The target is a bacterial nucleotidyltransferase.

Target sequence: MNNPRVFSYRQGELLAKVLNKAGVDYLFIGKSGAIILGYPDTTQDVDIYPKKDVENGKRIIKALIELGFSLDKKTKEAIIQGKDFVQIKSGPFDIDLVFAPDGFENYDEIRMRSVKVGQFPVANIEDIIKSKEAAKRERDLRDLPLLREFARTFKKGKK

Starting minibinder: NLKIIIKILKIILIILKAKSKKYQKKLINGEEDDEEFFQKEQKIIKKLLKIYVKLKNEYKKQQ

The two are predicted to dock like this:
Amino acid sequence: MNNPRVFSYRQGELLAKVLNKAGVDYLFIGKSGAIILGYPDTTQDVDIYPKKDVENGKRIIKALIELGFSLDKKTKEAIIQGKDFVQIKSGPFDIDLVFAPDGFENYDEIRMRSVKVGQFPVANIEDIIKSKEAAKRERDLRDLPLLREFARTFKKGKK
Amino acid sequence: NLKIIIKILKIILIILKAKSKKYQKKLINGEEDDEEFFQKEQKIIKKLLKIYVKLKNEYKKQQ
Repeated sequence: MNNPRVFSYRQGELLAKVLNKAGVDYLFIGKSGAIILGYPDTTQDVDIYPKKDVENGKRIIKALIELGFSLDKKTKEAIIQGKDFVQIKSGPFDIDLVFAPDGFENYDEIRMRSVKVGQFPVANIEDIIKSKEAAKRERDLRDLPLLREFARTFKKGKK
Repeated sequence: NLKIIIKILKIILIILKAKSKKYQKKLINGEEDDEEFFQKEQKIIKKLLKIYVKLKNEYKKQQ
């Protein structure tokens, strides 16, 4: 049974497969990235860090339309231009396209340290934590002690 | 003894995470389809992780 308004691993894998097939340069980050890495949480949003590039933006648009997202002209232009934050609520689940995540220096460096979990290209847990530390939002600060403990104790030694 | 409780909770979390990871793989493979059950399970494991972190911090303050 599908839950079209809640992110699931099945829908995340479908997203990753279509993005990968389209040749999109991107990483899962944020809470969805941590969950893919094994952090015990849930989310309604998926956080994607795409490389800022016109051709990459075109590939993103093609992939999202294939997945059933409706994209108006303004949203397509924002994706092409790589606007810092593009929120998409017009499809099976909510997607945040984050072209300029707090605490990330540049895409290629984050990608170099990234990991692959099945079909999911994911920023590593240390970079996700660094990004949340830099953002300093209330929800990020609330999650940080748990994420740090997860990275220290439960990601290490068993994975 | 607080130190013993912390050790036991860590073991419980490791076991629960391992079982949850196996179920997650089954959801992805289509061998299971109850994602709502999985999400409820993740919330419980997060609550236990919160308790674990709080107890570790309390023990640290007593040192």

All structures and binding effects described here are computed predictions, not measurements.

What happens when the binder's second helix changes lysine 46 to histidine?

Result: The variant scores above the starting design. Lys46 formed salt bridges with the target's Asp41 and Asp143 but sat near its positively charged Lys31. His46 gives up the bridges, stays against Asp41 and hydrogen-bonds to the backbone of target Pro40. That bond and relief from repulsion may explain the gain. This variant becomes the parent sequence, the best so far, on which further changes are made and judged.

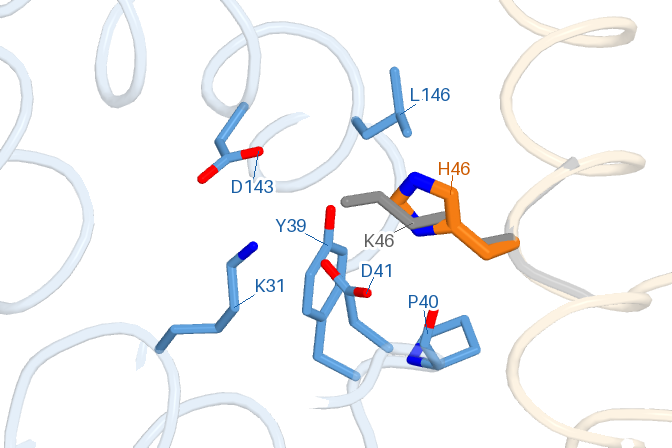
Lysine 46 to histidine near target Lys31, Pro40 and Asp41, with the old side chain gray, the new one orange and target residues blue. These views use one predicted model apiece and draw its polar contacts as dashes; the text goes by what most predictions agree on, which may be fewer bonds.

How does the binder fare with isoleucine 14 to phenylalanine, in its first helix, and glutamine 39 to asparagine, in its second?

Result: It ranks better, and both changes are carried forward. Ile14 only grazed the target's Thr153, whereas Phe14 rests against target Phe154, a natural aromatic partner. The shorter Asn39 still touches target Thr42 but loses a hydrogen bond to the backbone of target Phe7. The aromatic contact is a plausible benefit, though neither change is tested alone.

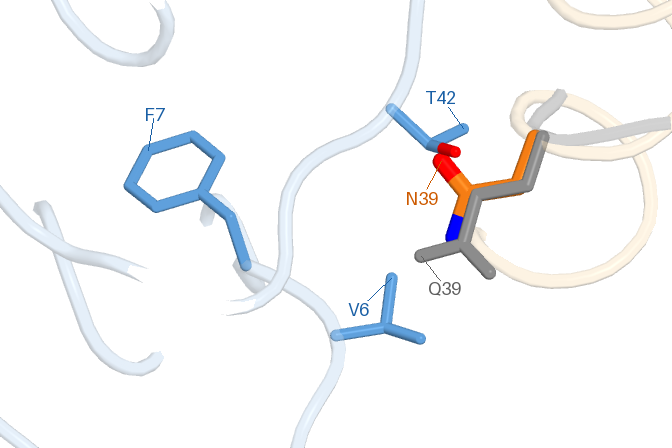
Glutamine 39 to asparagine, with target Val6, Phe7 and Thr42.

What about glutamine 24 to methionine, in the first helix, together with leucine 49 to phenylalanine, in the second?

Result: This variant is inferior by the score. Gln24 hydrogen-bonded to the target's Tyr9 and to the backbone at Ile35 and Ile36; methionine keeps only nonpolar contact with Tyr9. Phe49 retains leucine's contacts with target Pro40, Leu146, Glu149 and Phe154 and adds Tyr39 and Phe150. The lost hydrogen bonds may outweigh that broader contact, or the ring may fit poorly.

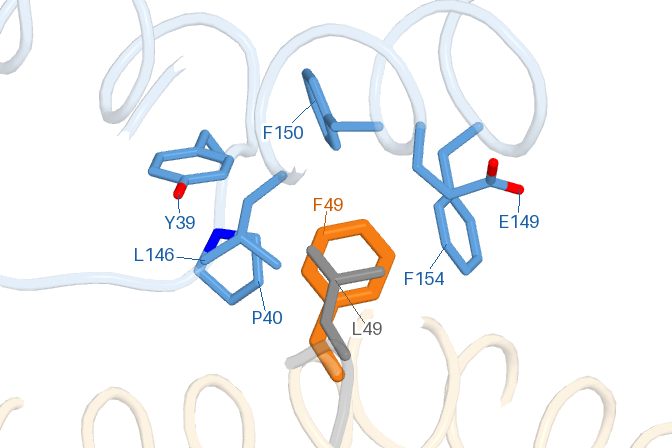
Leucine 49 to phenylalanine among target Tyr39, Pro40, Leu146, Phe150 and Phe154.

What follows from phenylalanine 38 to methionine and tyrosine 52 to arginine, both in the second helix?

Result: The pair comes out far behind in the prediction. Phe38 lay against the target's Tyr9, but Met38 finds no lasting contact, and the binder's Gln24 loses its bonds to target Tyr9 and Ile35. Arg52 forms a salt bridge with target Glu149 but abandons tyrosine's contact with Phe154. The new charge pair apparently cannot compensate for the missing rings.

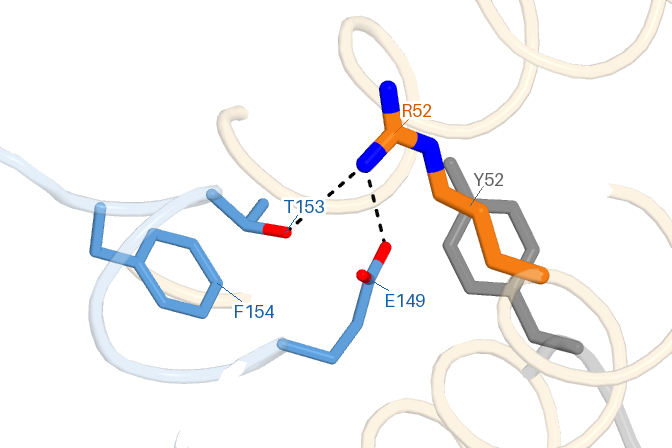
Tyrosine 52 to arginine, with target Glu149, Thr153 and Phe154.

How does the second helix respond to phenylalanine 37 to glycine and lysine 43 to arginine?

Result: The variant ranks level with the parent sequence, which is kept. Neither residue at binder position 37 has steady contact with the target. Lys43 lay against target Thr42, which Arg43 only brushes. Both positions seem peripheral to the interface.

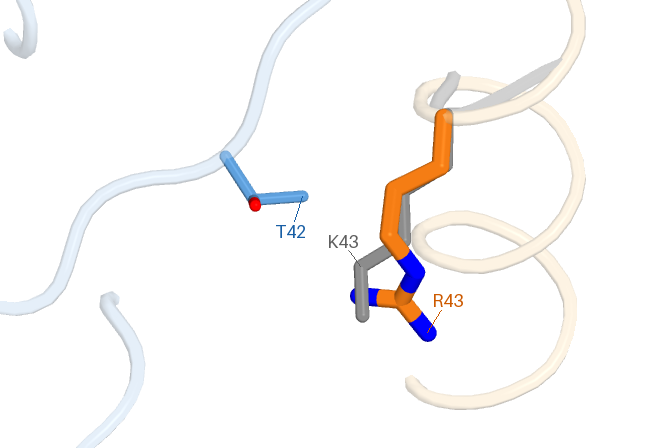
Lysine 43 to arginine beside target Thr42.

What is the effect of glutamine 42 to alanine with lysine 43 to glutamate?

Result: The score is about the same. Binder Ala42 keeps glutamine's contact with the target's Pro40 but no longer reaches Asp41, and Glu43 hardly meets target Thr42. A small side chain at 42 and a reversed charge at 43 thus appear tolerable.

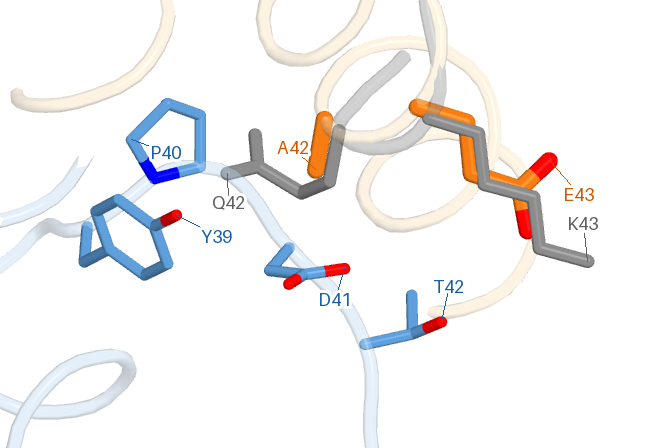
Glutamine 42 to alanine and lysine 43 to glutamate, with target Tyr39 through Thr42.

Where do phenylalanine 38 to serine and lysine 43 to leucine leave the binder?

Result: It scores below the parent sequence. Leu43 preserves the contact with target Thr42, but Ser38 does not reach target Tyr9, and the binder's Gln24 loses its hydrogen bonds. Both replacements of Phe38 coincide with disruption at Gln24, suggesting that the ring helps hold this region in place.

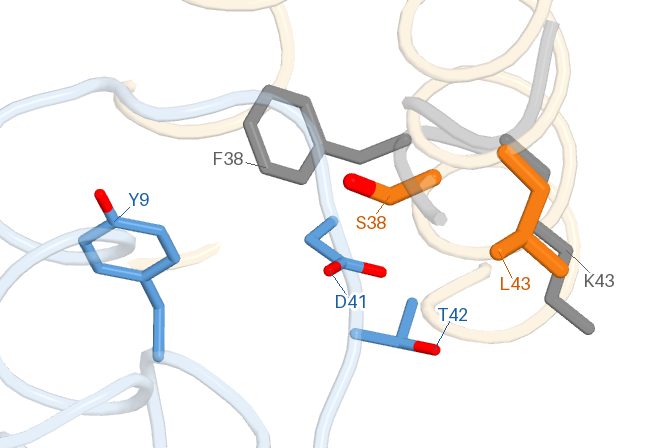
Phenylalanine 38 to serine and lysine 43 to leucine, with target Tyr9, Asp41 and Thr42.

What comes of leucine 27 to isoleucine, in the first helix, and lysine 56 to proline, late in the second?

Result: The variant ranks far worse. Ile27 touches the target's Tyr9 as leucine did. Lys56 formed a salt bridge with target Glu149, despite the like charge of nearby Arg152, while Pro56 has no stable target contact. Proline also lacks the backbone NH that a helix needs, making it the likelier cause.

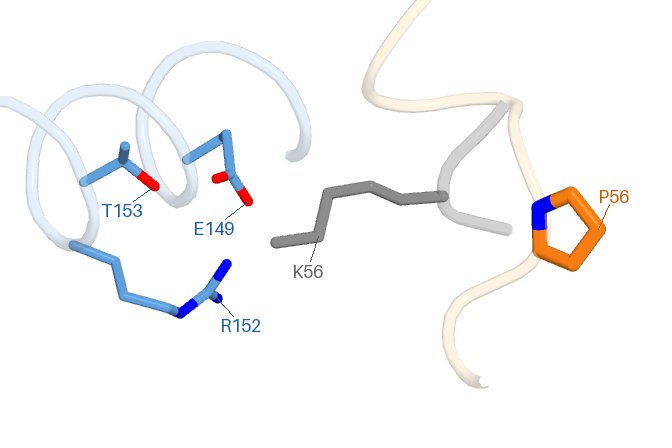
Lysine 56 to proline near target Glu149, Arg152 and Thr153.

How does asparagine 39 to tyrosine perform alongside lysine 43 to arginine?

Result: It comes out behind. The binder's new tyrosine touches target Thr42 as asparagine did, Arg43 only skims that residue, and binder Leu27 loses contact with target Tyr9. Arg43 was tolerated earlier, so suspicion falls on the bulky tyrosine, though the contacts give no clear explanation.

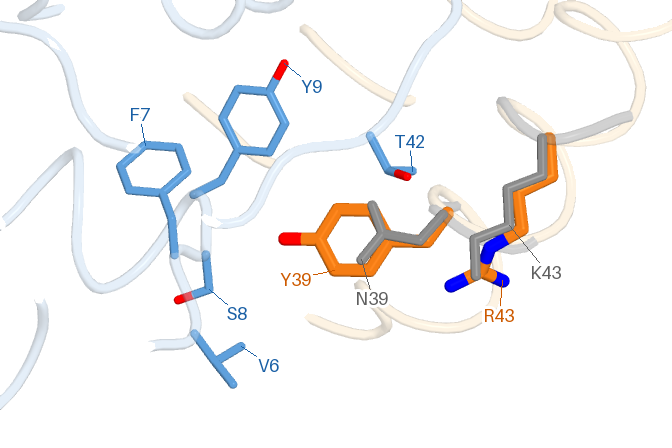
Asparagine 39 to tyrosine and lysine 43 to arginine, with target Val6 through Tyr9 and Thr42.

What happens with isoleucine 28 to alanine, in the first helix, plus lysine 56 to leucine?

Result: The variant scores far below the parent sequence and adopts a different pose. Ile28 nestled against the target's Tyr9 and Phe120, contacts that alanine loses. Leu56 cannot form the salt bridge with Glu149 and ends up by target Gly38. Weakening both ends of the interface may be what lets the binder move.

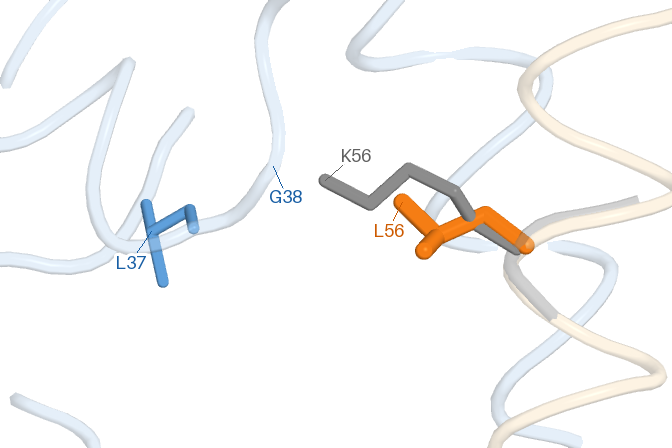
Lysine 56 to leucine near target Leu37 and Gly38, with the old binder overlaid on the new pose.

How do glutamine 24 to threonine and lysine 56 to arginine compare with the parent sequence?

Result: They are far inferior by the score. Threonine is polar but probably too short, since it retains none of Gln24's bonds to target Tyr9, Ile35 and Ile36. Arg56 keeps the positive charge, yet loses the bridge to target Glu149 while staying near Arg152. Reach and geometry seem to matter as well as chemical class.

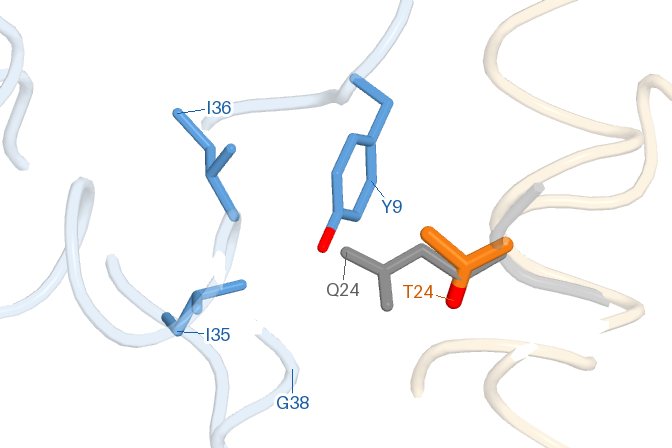
Glutamine 24 to threonine, with target Tyr9, Ile35, Ile36 and Gly38.

What does lysine 56 to glutamate do on its own?

Result: It ranks worse. Glu56 makes a salt bridge with the target's Arg152 but now faces the like charge of Glu149. The binder's Tyr52 also loses target Phe154, and its Leu27 loses Tyr9. These ion pairs are evidently not interchangeable, and lysine's pairing with Glu149 seems the better fit.

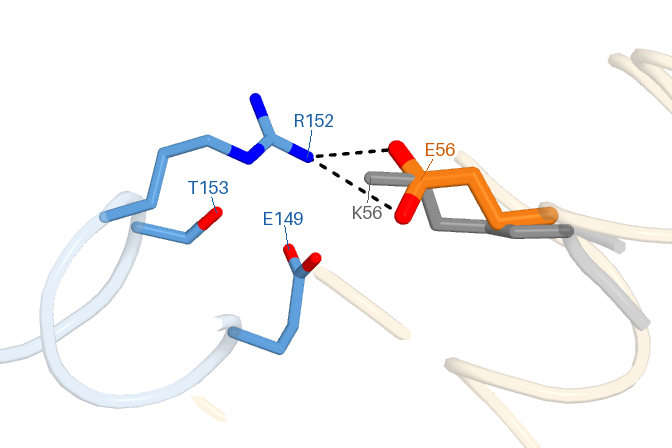
Lysine 56 to glutamate, with target Glu149, Arg152 and Thr153.

What about phenylalanine 14 to tyrosine with lysine 50 to methionine, in the second helix?

Result: The variant scores on a par with the parent sequence, so neither change is kept. Tyr14 preserves the ring contact with target Phe154 and adds a hydrogen bond to the backbone of Thr153. Met50 lies against target Leu146 as lysine did. Retaining the nonpolar contacts may be what counts here.

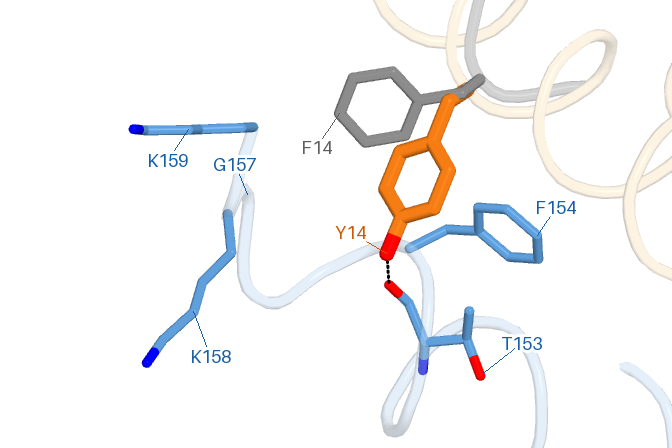
Phenylalanine 14 to tyrosine near target Thr153, Phe154 and Gly157 through Lys159.

How does lysine 43 to arginine fare alone?

Result: The ranking is essentially unchanged. Arg43 keeps the contact with target Thr42, although the binder's Leu49 and Tyr52 slip away from target Phe154. This strengthens the inference that tyrosine at binder position 39 caused that earlier pair's decline.

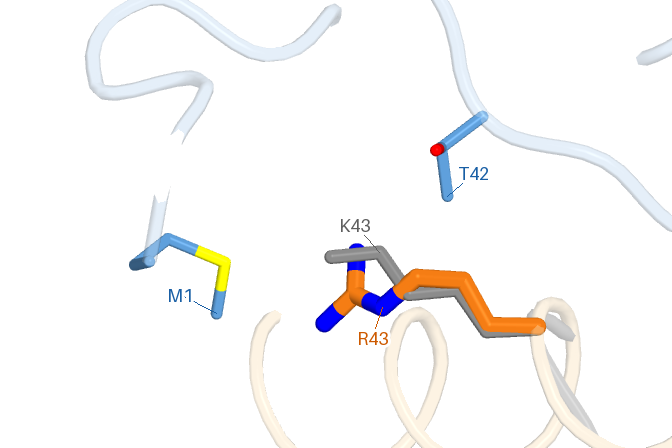
Lysine 43 to arginine, with target Met1 and Thr42.

What follows from glutamine 42 to tryptophan?

Result: The variant comes out far behind. Gln42 touched the target's Pro40 and Asp41. Trp42 spreads across the loop from Gly38 to Asp41 and hydrogen-bonds to its backbone, but the pose shifts: binder Gln24 leaves target Tyr9, and binder Leu13 leaves Phe154. Since alanine was tolerated here, excess bulk is the likely problem.

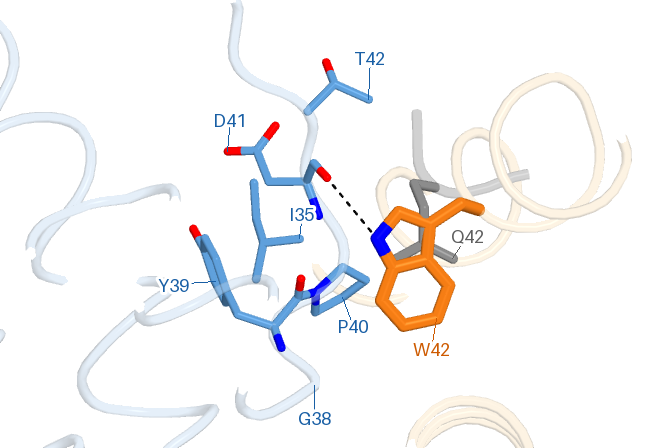
Glutamine 42 to tryptophan, with target Ile35 and Gly38 through Thr42.

Where do phenylalanine 14 to isoleucine and isoleucine 28 to tyrosine place the design?

Result: It scores below the parent sequence. Ile14 still touches target Phe154, and Tyr28 still meets target Tyr9 and Phe120. However, the binder's Gln24 and Glu35 lose hydrogen bonds to the backbone of target Ile36 and Tyr9, respectively. Tyrosine may crowd this patch, though undoing the earlier change at 14 could also contribute.

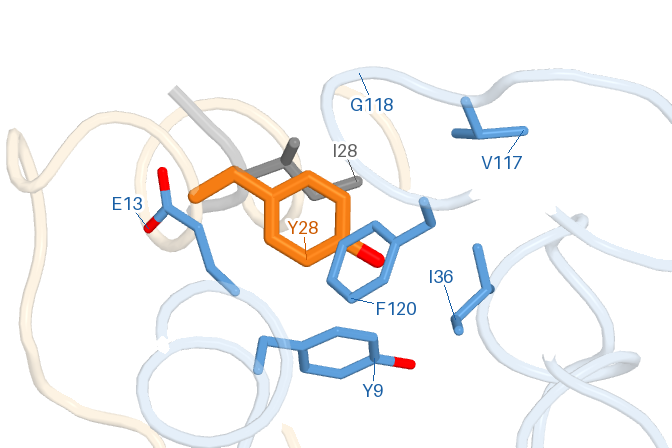
Isoleucine 28 to tyrosine, with target Tyr9, Glu13, Ile36 and Phe120.

What is the effect of leucine 13 to phenylalanine, in the first helix, with leucine 49 to alanine?

Result: The pair ranks far worse. Both leucines rested against the target's Phe154. Phe13 merely grazes target Pro40, and Ala49 keeps only Leu146. The binder's Lys50, Tyr52 and Val53 lose contacts too, suggesting that the hydrophobic center of the interface has loosened.

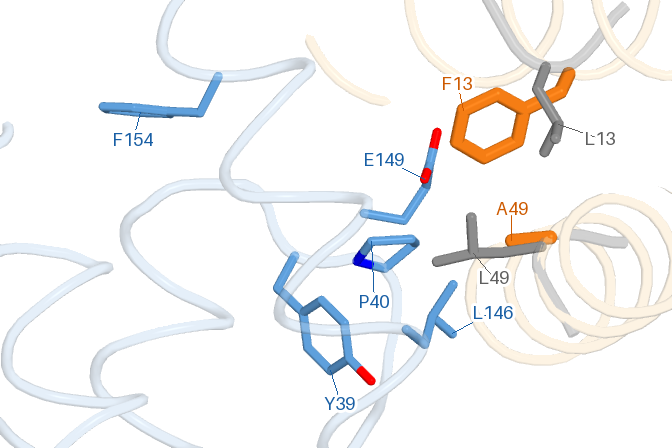
Leucine 13 to phenylalanine and leucine 49 to alanine, with target Pro40, Leu146, Glu149 and Phe154.

How does the first helix respond to leucine 2 to isoleucine and lysine 17 to leucine?

Result: The variant is superior by the score and becomes the parent sequence. Position 2 has no steady target contact before or after. Lys17 touched only the target's Phe150, whereas Leu17 fits against Pro40, Phe150 and Phe154. Replacing a charge with a hydrophobic side chain in this nonpolar patch probably explains the gain, though the changes are not tested separately.

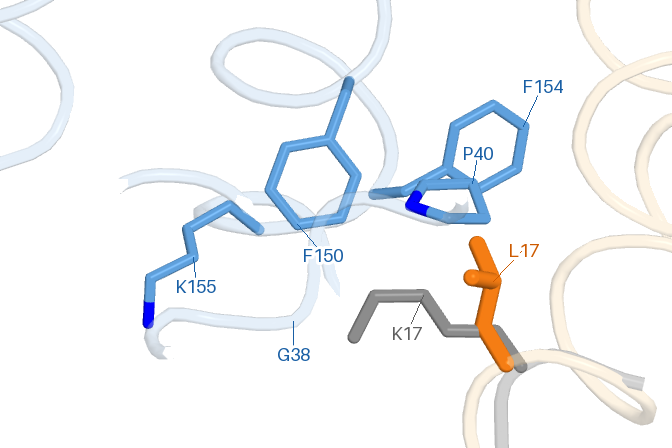
Lysine 17 to leucine among target Pro40, Phe150 and Phe154.

What happens with leucine 13 to methionine and lysine 43 to glutamate?

Result: The variant ties roughly with the parent sequence, which stays. Flexible, nonpolar Met13 maintains leucine's contact with target Phe154, while Glu43 again only brushes target Thr42.

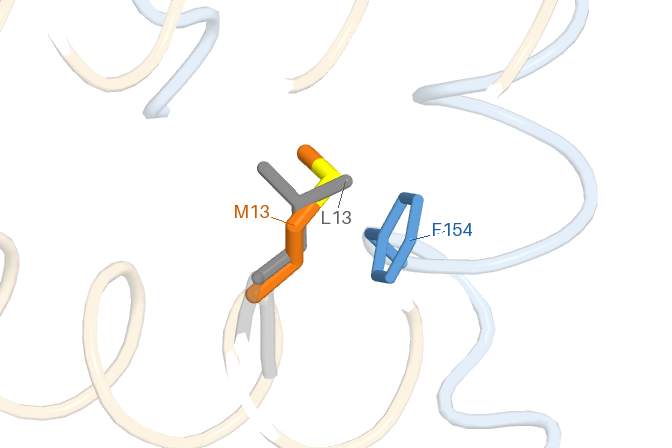
Leucine 13 to methionine beside target Phe154.

The best design overall carries leucine 2 to isoleucine, isoleucine 14 to phenylalanine, lysine 17 to leucine, glutamine 39 to asparagine and lysine 46 to histidine. It scores far above the starting design, and its interface is predicted with confidence.

Final sequence: NIKIIIKILKIILFILLAKSKKYQKKLINGEEDDEEFFNKEQKIIHKLLKIYVKLKNEYKKQQ

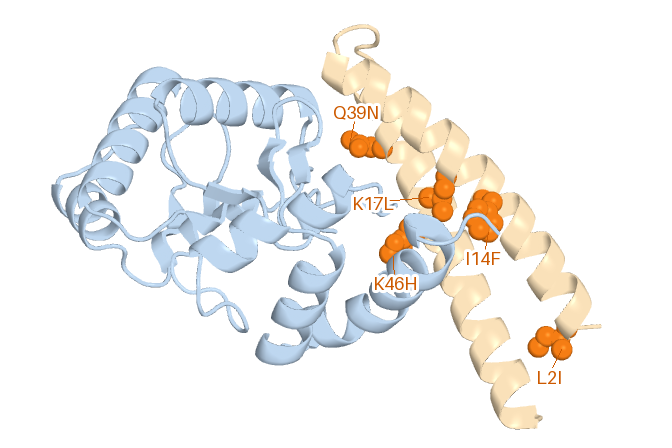
The final complex, with the target pale blue, the binder pale orange and side chains that differ from the start as orange spheres.

The predictions favor hydrophobic coverage of the target's Pro40, Leu146, Phe150 and Phe154. The binder provides it with leucine or methionine at 13, an aromatic ring at 14, leucines at 17 and 49, and Tyr52. Around the target's Tyr9, they favor binder Phe38 and Ile28 for nonpolar contact, with Gln24 long and polar enough to hydrogen-bond to Tyr9 and the nearby backbone. Histidine is preferred over lysine at binder position 46, beside the target's Pro40, and lysine at 56, opposite its Glu149. Binder position 43 tolerates either charge.

The predictions argue against bulky rings at binder positions 42 and 39, and against glutamate or proline at 56. Variants that shrink 28 or 49, or replace Gln24 or Phe38, also fall behind, although each carries a second change. Added contacts appear to help only when the binder stays seated on both the Tyr9 and Phe154 patches.